Designing a nanobody against a MurT C-terminal domain

How does a binder grip a surface where greasy side chains lie among arginines? Burying nonpolar groups is favorable, but covering a charge is costly unless something replaces the water around it. That is the problem posed by this site, made of helix, strand and loop, on the lipid II isoglutaminyl synthase (glutamine-hydrolyzing) subunit MurT C-terminal domain-containing protein from Kibdelosporangium phytohabitans. Every complex described here is a model, and every binding outcome is a prediction drawn from those models, not a measurement.

Target sequence: MGCPPDPAADRIGTIAHVAGRYAIHQYGERSARLIPAKNPASWTEAIELARAEREPVVLAVNSRQADGNDMSWLWDVEFERLAGGNVTVTGERATPLAVRLRYANVRFRAEPDPVLAITNSGPGRPNVLADYTAFQSIRARGRNGAQ

Starting nanobody: EVQLVESGGGLVQAGDSLRLSCTASGRTFIVYSVAWFRQAPGKEREFVSVIDTLLGGTDYADSVRGRFSISADSAKNTVYLQMNSLKPEDTAVYYCAVPTWVTRNLREHLGDPEHWGQGTQVTVSS

Predicted starting complex, target first:
Amino acid sequence: MGCPPDPAADRIGTIAHVAGRYAIHQYGERSARLIPAKNPASWTEAIELARAEREPVVLAVNSRQADGNDMSWLWDVEFERLAGGNVTVTGERATPLAVRLRYANVRFRAEPDPVLAITNSGPGRPNVLADYTAFQSIRARGRNGAQ
Amino acid sequence: EVQLVESGGGLVQAGDSLRLSCTASGRTFIVYSVAWFRQAPGKEREFVSVIDTLLGGTDYADSVRGRFSISADSAKNTVYLQMNSLKPEDTAVYYCAVPTWVTRNLREHLGDPEHWGQGTQVTVSS
Repeated sequence: MGCPPDPAADRIGTIAHVAGRYAIHQYGERSARLIPAKNPASWTEAIELARAEREPVVLAVNSRQADGNDMSWLWDVEFERLAGGNVTVTGERATPLAVRLRYANVRFRAEPDPVLAITNSGPGRPNVLADYTAFQSIRARGRNGAQ
Repeated sequence: EVQLVESGGGLVQAGDSLRLSCTASGRTFIVYSVAWFRQAPGKEREFVSVIDTLLGGTDYADSVRGRFSISADSAKNTVYLQMNSLKPEDTAVYYCAVPTWVTRNLREHLGDPEHWGQGTQVTVSS
């Protein structure tokens, strides 16, 4: 970390601020933080948050549009930072994500139903990192997320 | 929830072949790795073979290498174990299982599968 005040310190503070803005949702008796990410930079920021918290991580990718079929953006995300973590892969496009994680040498569990991915993620409060369509779908299935 | 159903077991003579099937059912599901184990009477369950259906790798226990072949048909959500040149020592209940963790090292975490089938009996008479 850099000396104060510098860009490195500012980035760390920005990540903590962004994390504090994400709402907690309920799925059965489990709670989860839902973190939408829209581009490789925001995915990398979400990964840093999840790594720092040492909680379970659920990665959800649906990517429903024609441009969303192009999964090359996965290779611009630093998934390697999740190595050694408790990672579950879910979503409609879980298979391309699984390929990316295999090349990142990140072990993972696979669960196609994202609500089961949350409830079966083990002890703790999972961070759910999701693209926009996965985020909306998962949020709609939770409670207390009616806002 | 994934349910695994094995089939294809039976009674055969030494030197014969059998093909076992493991079909995953339940909710729509993609299984990235499937392993076969076997358990002979009075013995511990032992690893037989594993397939990575995502990137295509396979591995085998030394006792079956060259005689057994594992393959997958993703359209049928099924993994096969082709067992050739069967010997009496291959007699066992054969189980398919889905490992808890998907990892680059195919044999990592094989001792902790999340889902098991109920097993199919293979008996090889001499």

Numbering runs sequentially along each chain, without an antibody scheme. Mutations always belong to the binder, and target residues are identified as such. Each trial modifies the incumbent, the best design so far.

At the start, the binder's CDR1 places Y32 against target T95, A98, F108 and A110. In CDR2, D52 forms a salt bridge with target R102, while L54 and L55 rest on the helix carrying that arginine. CDR3 runs along target R107, F108 and R109.

Trial 1 combines I30F, L55M and V102T, and is predicted to be strongly deleterious. Binder F30 finds no stable contact, and M55 loses target V99. Binder T102 keeps the backbone hydrogen bond to target F108 and adds polar bonds there and to target R102, but no longer packs on F108. The new bonds may be poor compensation for lost nonpolar contact.

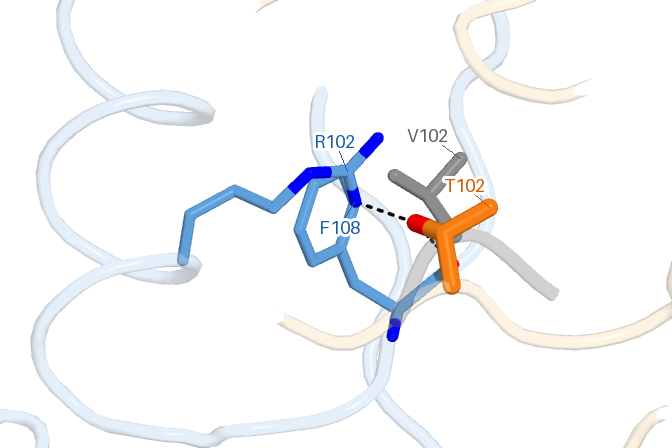
V102T beside target R102 and F108, with the old side chain gray, the new one orange and target residues blue. Here and below, any dashes link polar atoms that lie close in one sampled model; a bond that most other predictions lack is treated as absent in the text.

Trial 2 makes T100D, W101I and T103N in CDR3, which are expected to reduce affinity greatly. Binder W101 lay across target R107, F108 and R109, whereas the smaller isoleucine misses F108. Binder D100 only grazes target R109 despite its complementary charge, and N103 retains target R107. Losing the broad indole is a plausible cause.

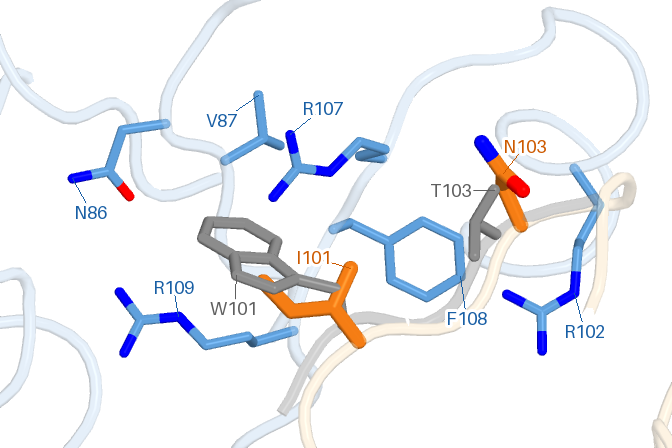
W101I and T103N near target R107, F108 and R109.

With R27Y, T28F and L55E, trial 3 is predicted to bind more weakly. Binder Y27 gains target P112, which position 28 still only brushes. Binder E55 trades packing on target V99, R102 and Y103 for a salt bridge to R102. Since binder D52 already pairs with that arginine, a second acid may be worth less than leucine's packing.

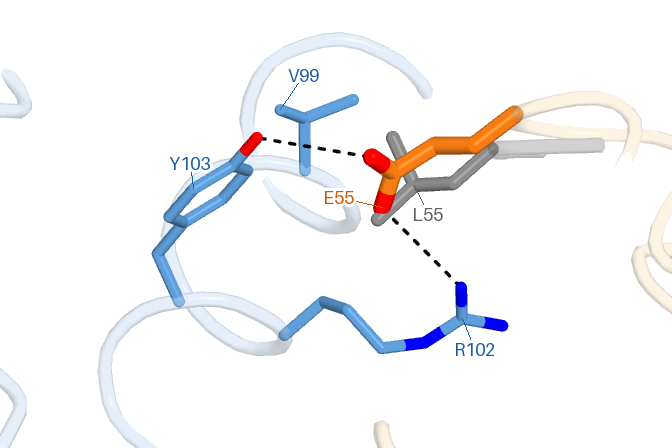
L55E with target V99, R102 and Y103.

Trial 4 introduces R27F, L55V and T103V, and the set is predicted to be deleterious. Binder position 27 remains without a steady partner, and V103 gains a backbone hydrogen bond to target R102. The shorter binder V55 no longer reaches target Y103, suggesting that length matters here as well as hydrophobicity.

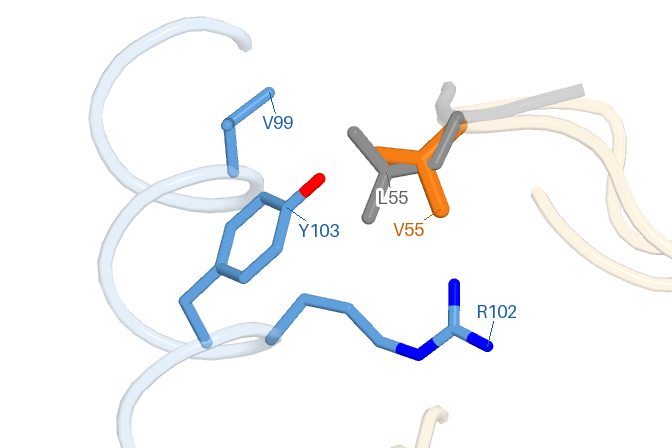
L55V with target V99, R102 and Y103.

In trial 5, R27L, Y32F and R104K are expected to reduce affinity. Binder Y32 hydrogen-bonded to the target's T95 side chain and the backbone of A94 and T95. Phenylalanine loses these bonds and packs only on target A110, so the hydroxyl probably seats the ring. Positions 27 and 104 of the binder change little, though its L55 loses target V99 and its E114 nears the like-charged target E111.

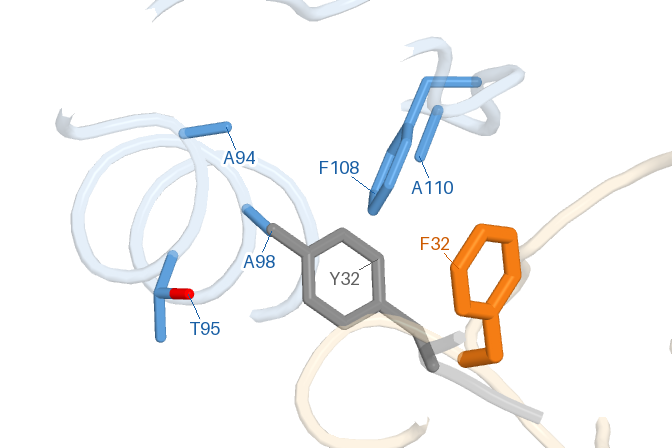
Y32F among target A94, T95, A98, F108 and A110.

Trial 6 carries T100Q, W101A and T103I, and is predicted to bind far more weakly. No reliable pose emerges, so new contacts cannot be read. Alanine removes the ring that covered target R107 to R109, but the other mutations could contribute.

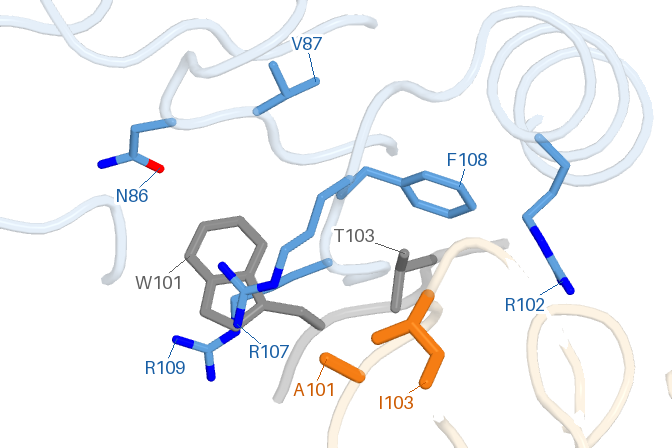
W101A and T103I shown with target R107, F108 and R109.

Y32L, T103S and R104I make up trial 7, which is predicted to be severely deleterious. Binder L32 touches target F108 and makes a backbone hydrogen bond to target R102, but abandons tyrosine's bonds around target T95. Binder L54 slides from target A98 to T95, while positions 103 and 104 keep their contacts. Hydrophobicity alone again seems an inadequate substitute for tyrosine.

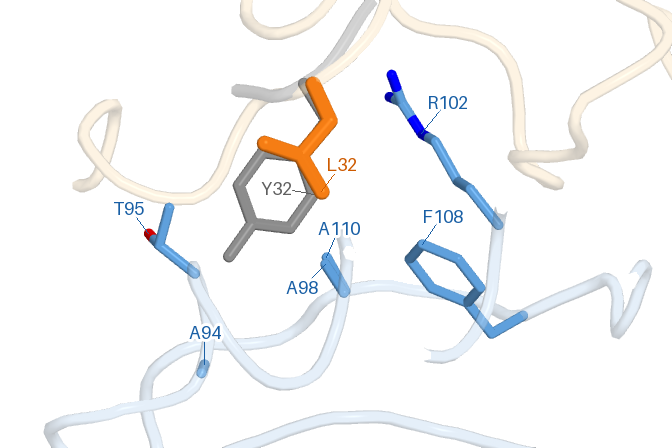
Y32L with target T95, R102 and F108.

Trial 8 pairs I30L with E114A and is expected to enhance affinity. Binder I30 only skimmed target T95 and P112, whereas leucine, branching farther from the backbone, settles against target A94, E111 and P112. Binder position 114 has no steady contact either way. Better packing is the visible explanation, although removing an acid may also help. Both mutations enter the incumbent.

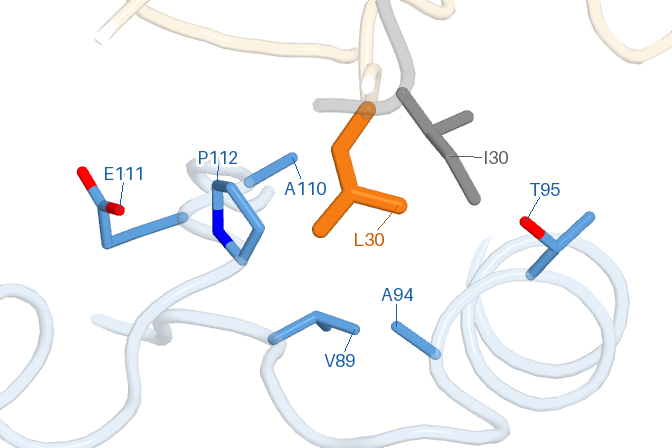
I30L beside target A94, E111 and P112.

For trial 9, D52S, T100S and T103I are expected to reduce affinity sharply. The model yields no trustworthy pose. Serine cannot replace binder D52's salt bridge to target R102, but T103I also appeared in the poorly defined complex of trial 6, so the cause remains uncertain.

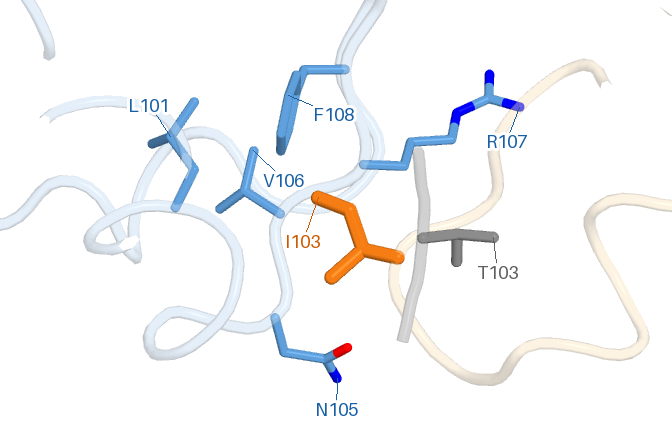
T103I near target V106, R107 and F108, with the variant laid onto the earlier design's pose.

Trial 10 brings G57Q, T100K and R104G, and is predicted to bind more tightly. Where glycine had no steady contact, binder Q57 hydrogen-bonds to target R102. Binder K100 packs on target R109 as threonine did, and R104G removes a positive charge that grazed target R102. A neutral partner and less repulsion could both suit that arginine. All three mutations carry forward.

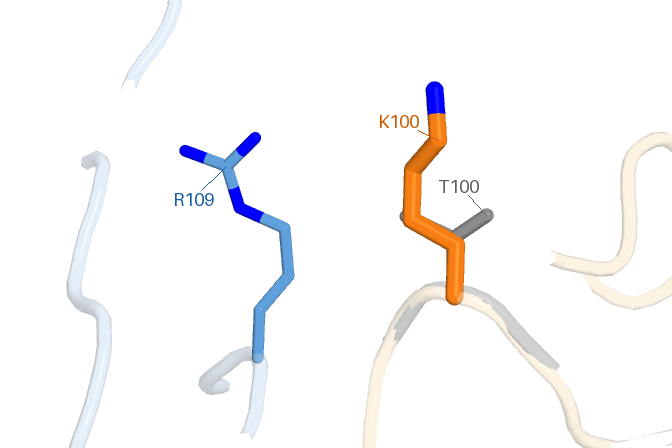
T100K beside target R109.

Trial 11, with L54W, L55R and H109D, is predicted to be highly deleterious. The pose shifts as bulky binder W54 leaves target A98 for V99, R102 and Y103, and binder R55 brings like charge near target R102. Binder D109 has no stable partner. Although binder V31 gains helix contacts, L30 loses target P112 and Y32 loses its bonds to target T95. Crowding and repulsion may together displace the binder.

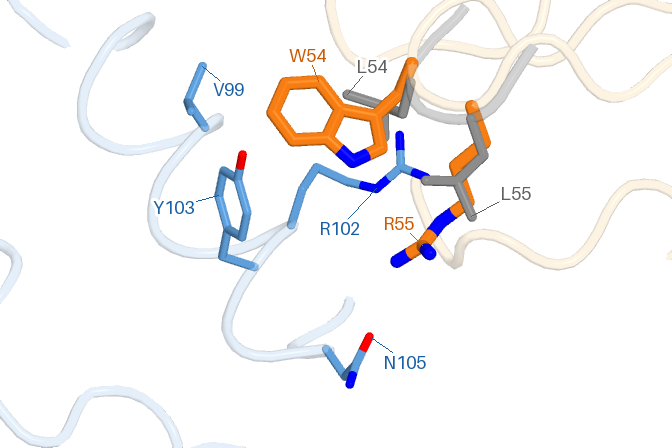
L54W and L55R near target V99, R102 and Y103, with the old binder laid onto the new pose.

A large loss of affinity is expected from F29P, D52G and L54P in trial 12. Binder G52 gives up the salt bridge to target R102, and L55 loses its packing there, with a new backbone bond from binder T53 apparently insufficient. Binder P54 exchanges target A98 for T95, while P29 still just grazes target P112. The prolines may also strain their loops.

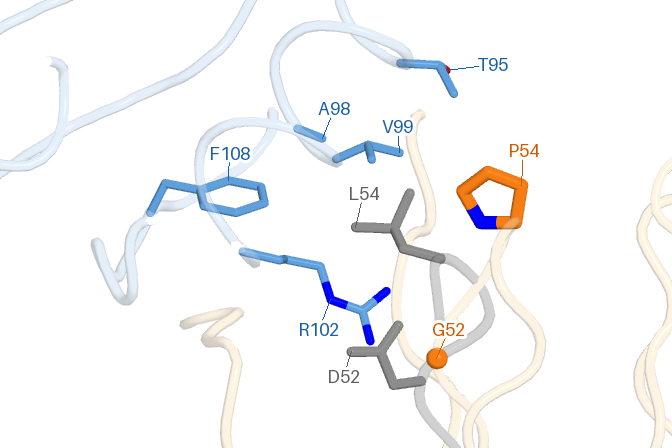
L54P and D52G with target T95, A98, V99 and R102.

Trial 13 tests K100A and N105D, and is predicted to be neutral, so the incumbent stays. Binder A100 barely reaches target F108 and R109, and position 105 remains without steady contact. Lysine's packing on target R109 therefore looks dispensable.

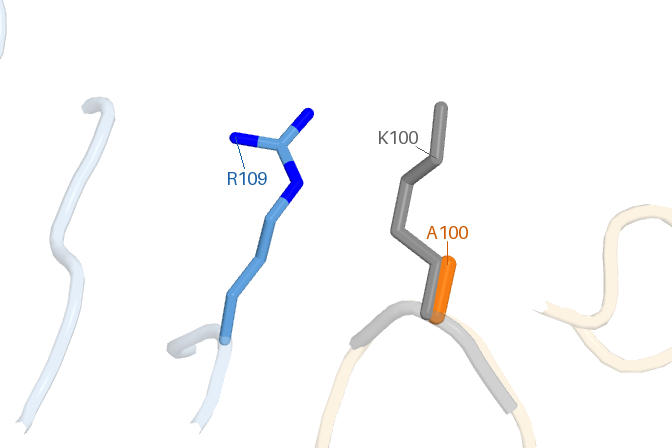
K100A beside target R109.

R27H, F29V and T103D, in trial 14, are expected to leave affinity about unchanged and are not kept. Binder positions 27 and 29 lose only glancing contacts around target P112. Binder D103 packs on target R107, which threonine merely brushed in the incumbent, but forms no salt bridge.

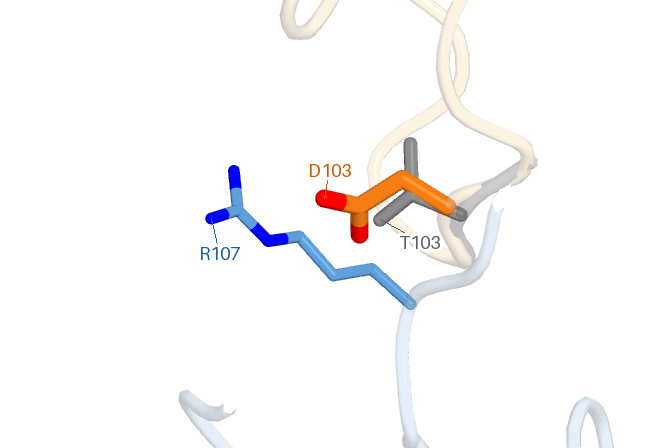
T103D beside target R107.

Trial 15 combines T28G, S33Q and T103D, and is predicted to be beneficial. Binder D103 again packs on target R107, Q33 newly brushes target R102, and G28 grazes target P112 as threonine did. Binder K100 loses its packing on target R109. These modest changes do not clearly explain the gain, and since T103D also belonged to a neutral set, it cannot take sole credit. All three join the incumbent.

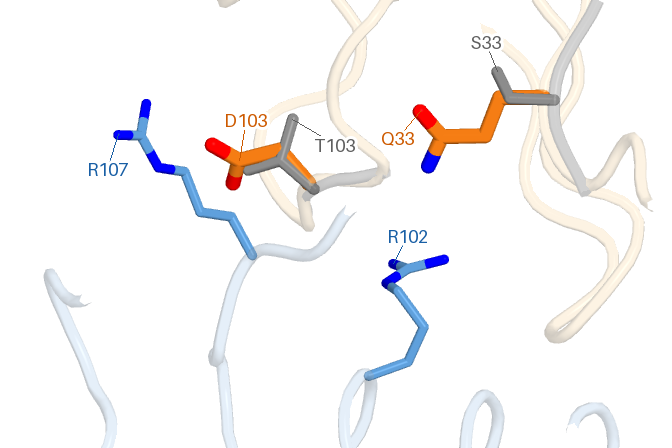
T103D and S33Q with target R102 and R107.

With L55F, D103Q and G104M, trial 16 is predicted to bind much more weakly. Binder F55 adds target V99 to its contacts, but neighboring L54 loses target R102. Binder Q103 retains target R107, and M104 hardly touches the target. Binder K100 now approaches the like-charged target R109. Removing an acid may worsen the charge balance, though the contacts identify no single cause.

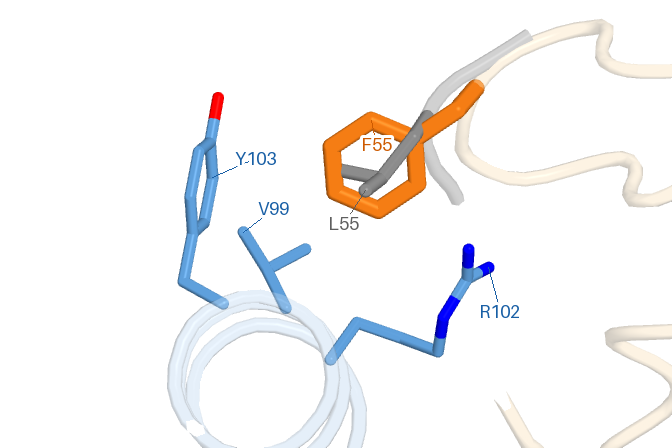
L55F with target V99, R102 and Y103.

Trial 17 makes Y32S, L54V and W101G, and is expected to reduce affinity drastically. No dependable pose remains. The mutations shrink side chains that covered the target's helix and its R107 to A110 stretch, probably leaving too little surface to hold the complex.

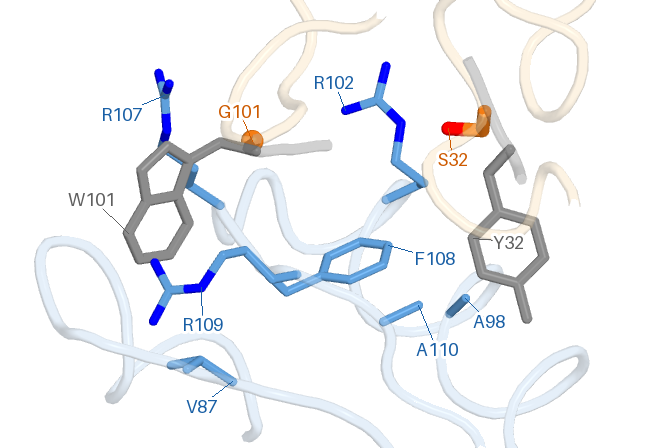
Y32S and W101G shown with target A98, R107, F108, R109 and A110.

In trial 18, V102D and H109E are predicted to be strongly deleterious. Binder D102 keeps its backbone bond and packing with target F108 and gains a salt bridge to target R102. However, binder L55 and Q57 lose their contacts with that arginine, and E109 loses histidine's packing on target R107. The new ion pair may compete with better interactions.

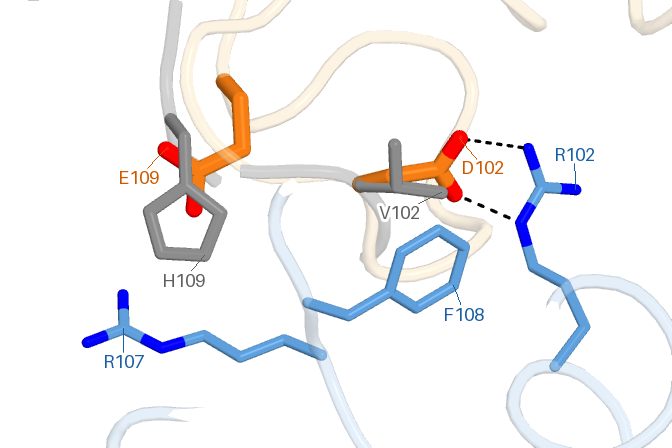
V102D and H109E with target R102, R107 and F108.

The best design is the incumbent from trial 15, carrying T28G, I30L, S33Q, G57Q, T100K, T103D, R104G and E114A. Its modeled interface is confident, and it is predicted to bind far more tightly than the starting nanobody.

Final sequence: EVQLVESGGGLVQAGDSLRLSCTASGRGFLVYQVAWFRQAPGKEREFVSVIDTLLGQTDYADSVRGRFSISADSAKNTVYLQMNSLKPEDTAVYYCAVPKWVDGNLREHLGDPAHWGQGTQVTVSS

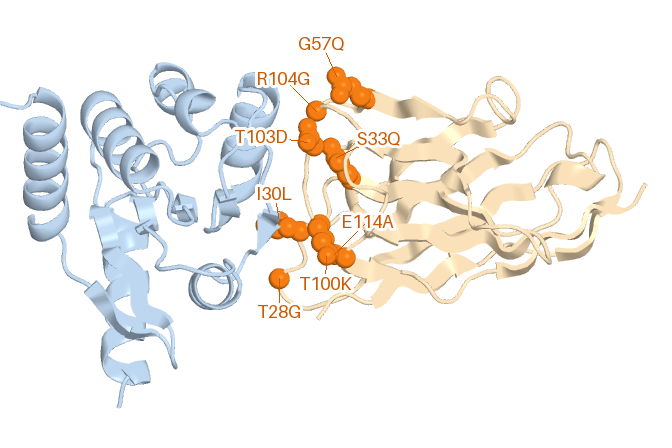
The whole final complex, with the target pale blue, the binder pale orange and side chains that differ from the start as orange spheres.

Because mutations came in groups, the preferences at individual positions are inferences. The predictions favor a binder with tyrosine at 32, packing near target F108 while hydrogen-bonding to T95, and a broad tryptophan at 101 across target R107 to R109. They favor binder valine at 102, which packs on target F108 and pairs with its backbone, and leucines at binder 30, 54 and 55 against target P112 and the helix. Target R102 appears best served by binder D52's salt bridge and Q57's neutral hydrogen bond, while binder D103 and H109 rest on target R107.

The predictions disfavor shrinking the aromatic anchors, removing the tyrosine hydroxyl or the acid at binder 52, and putting bulk or charge at binder 54 and 55. They also disfavor extra salt bridges to target R102 that come at the expense of existing packing.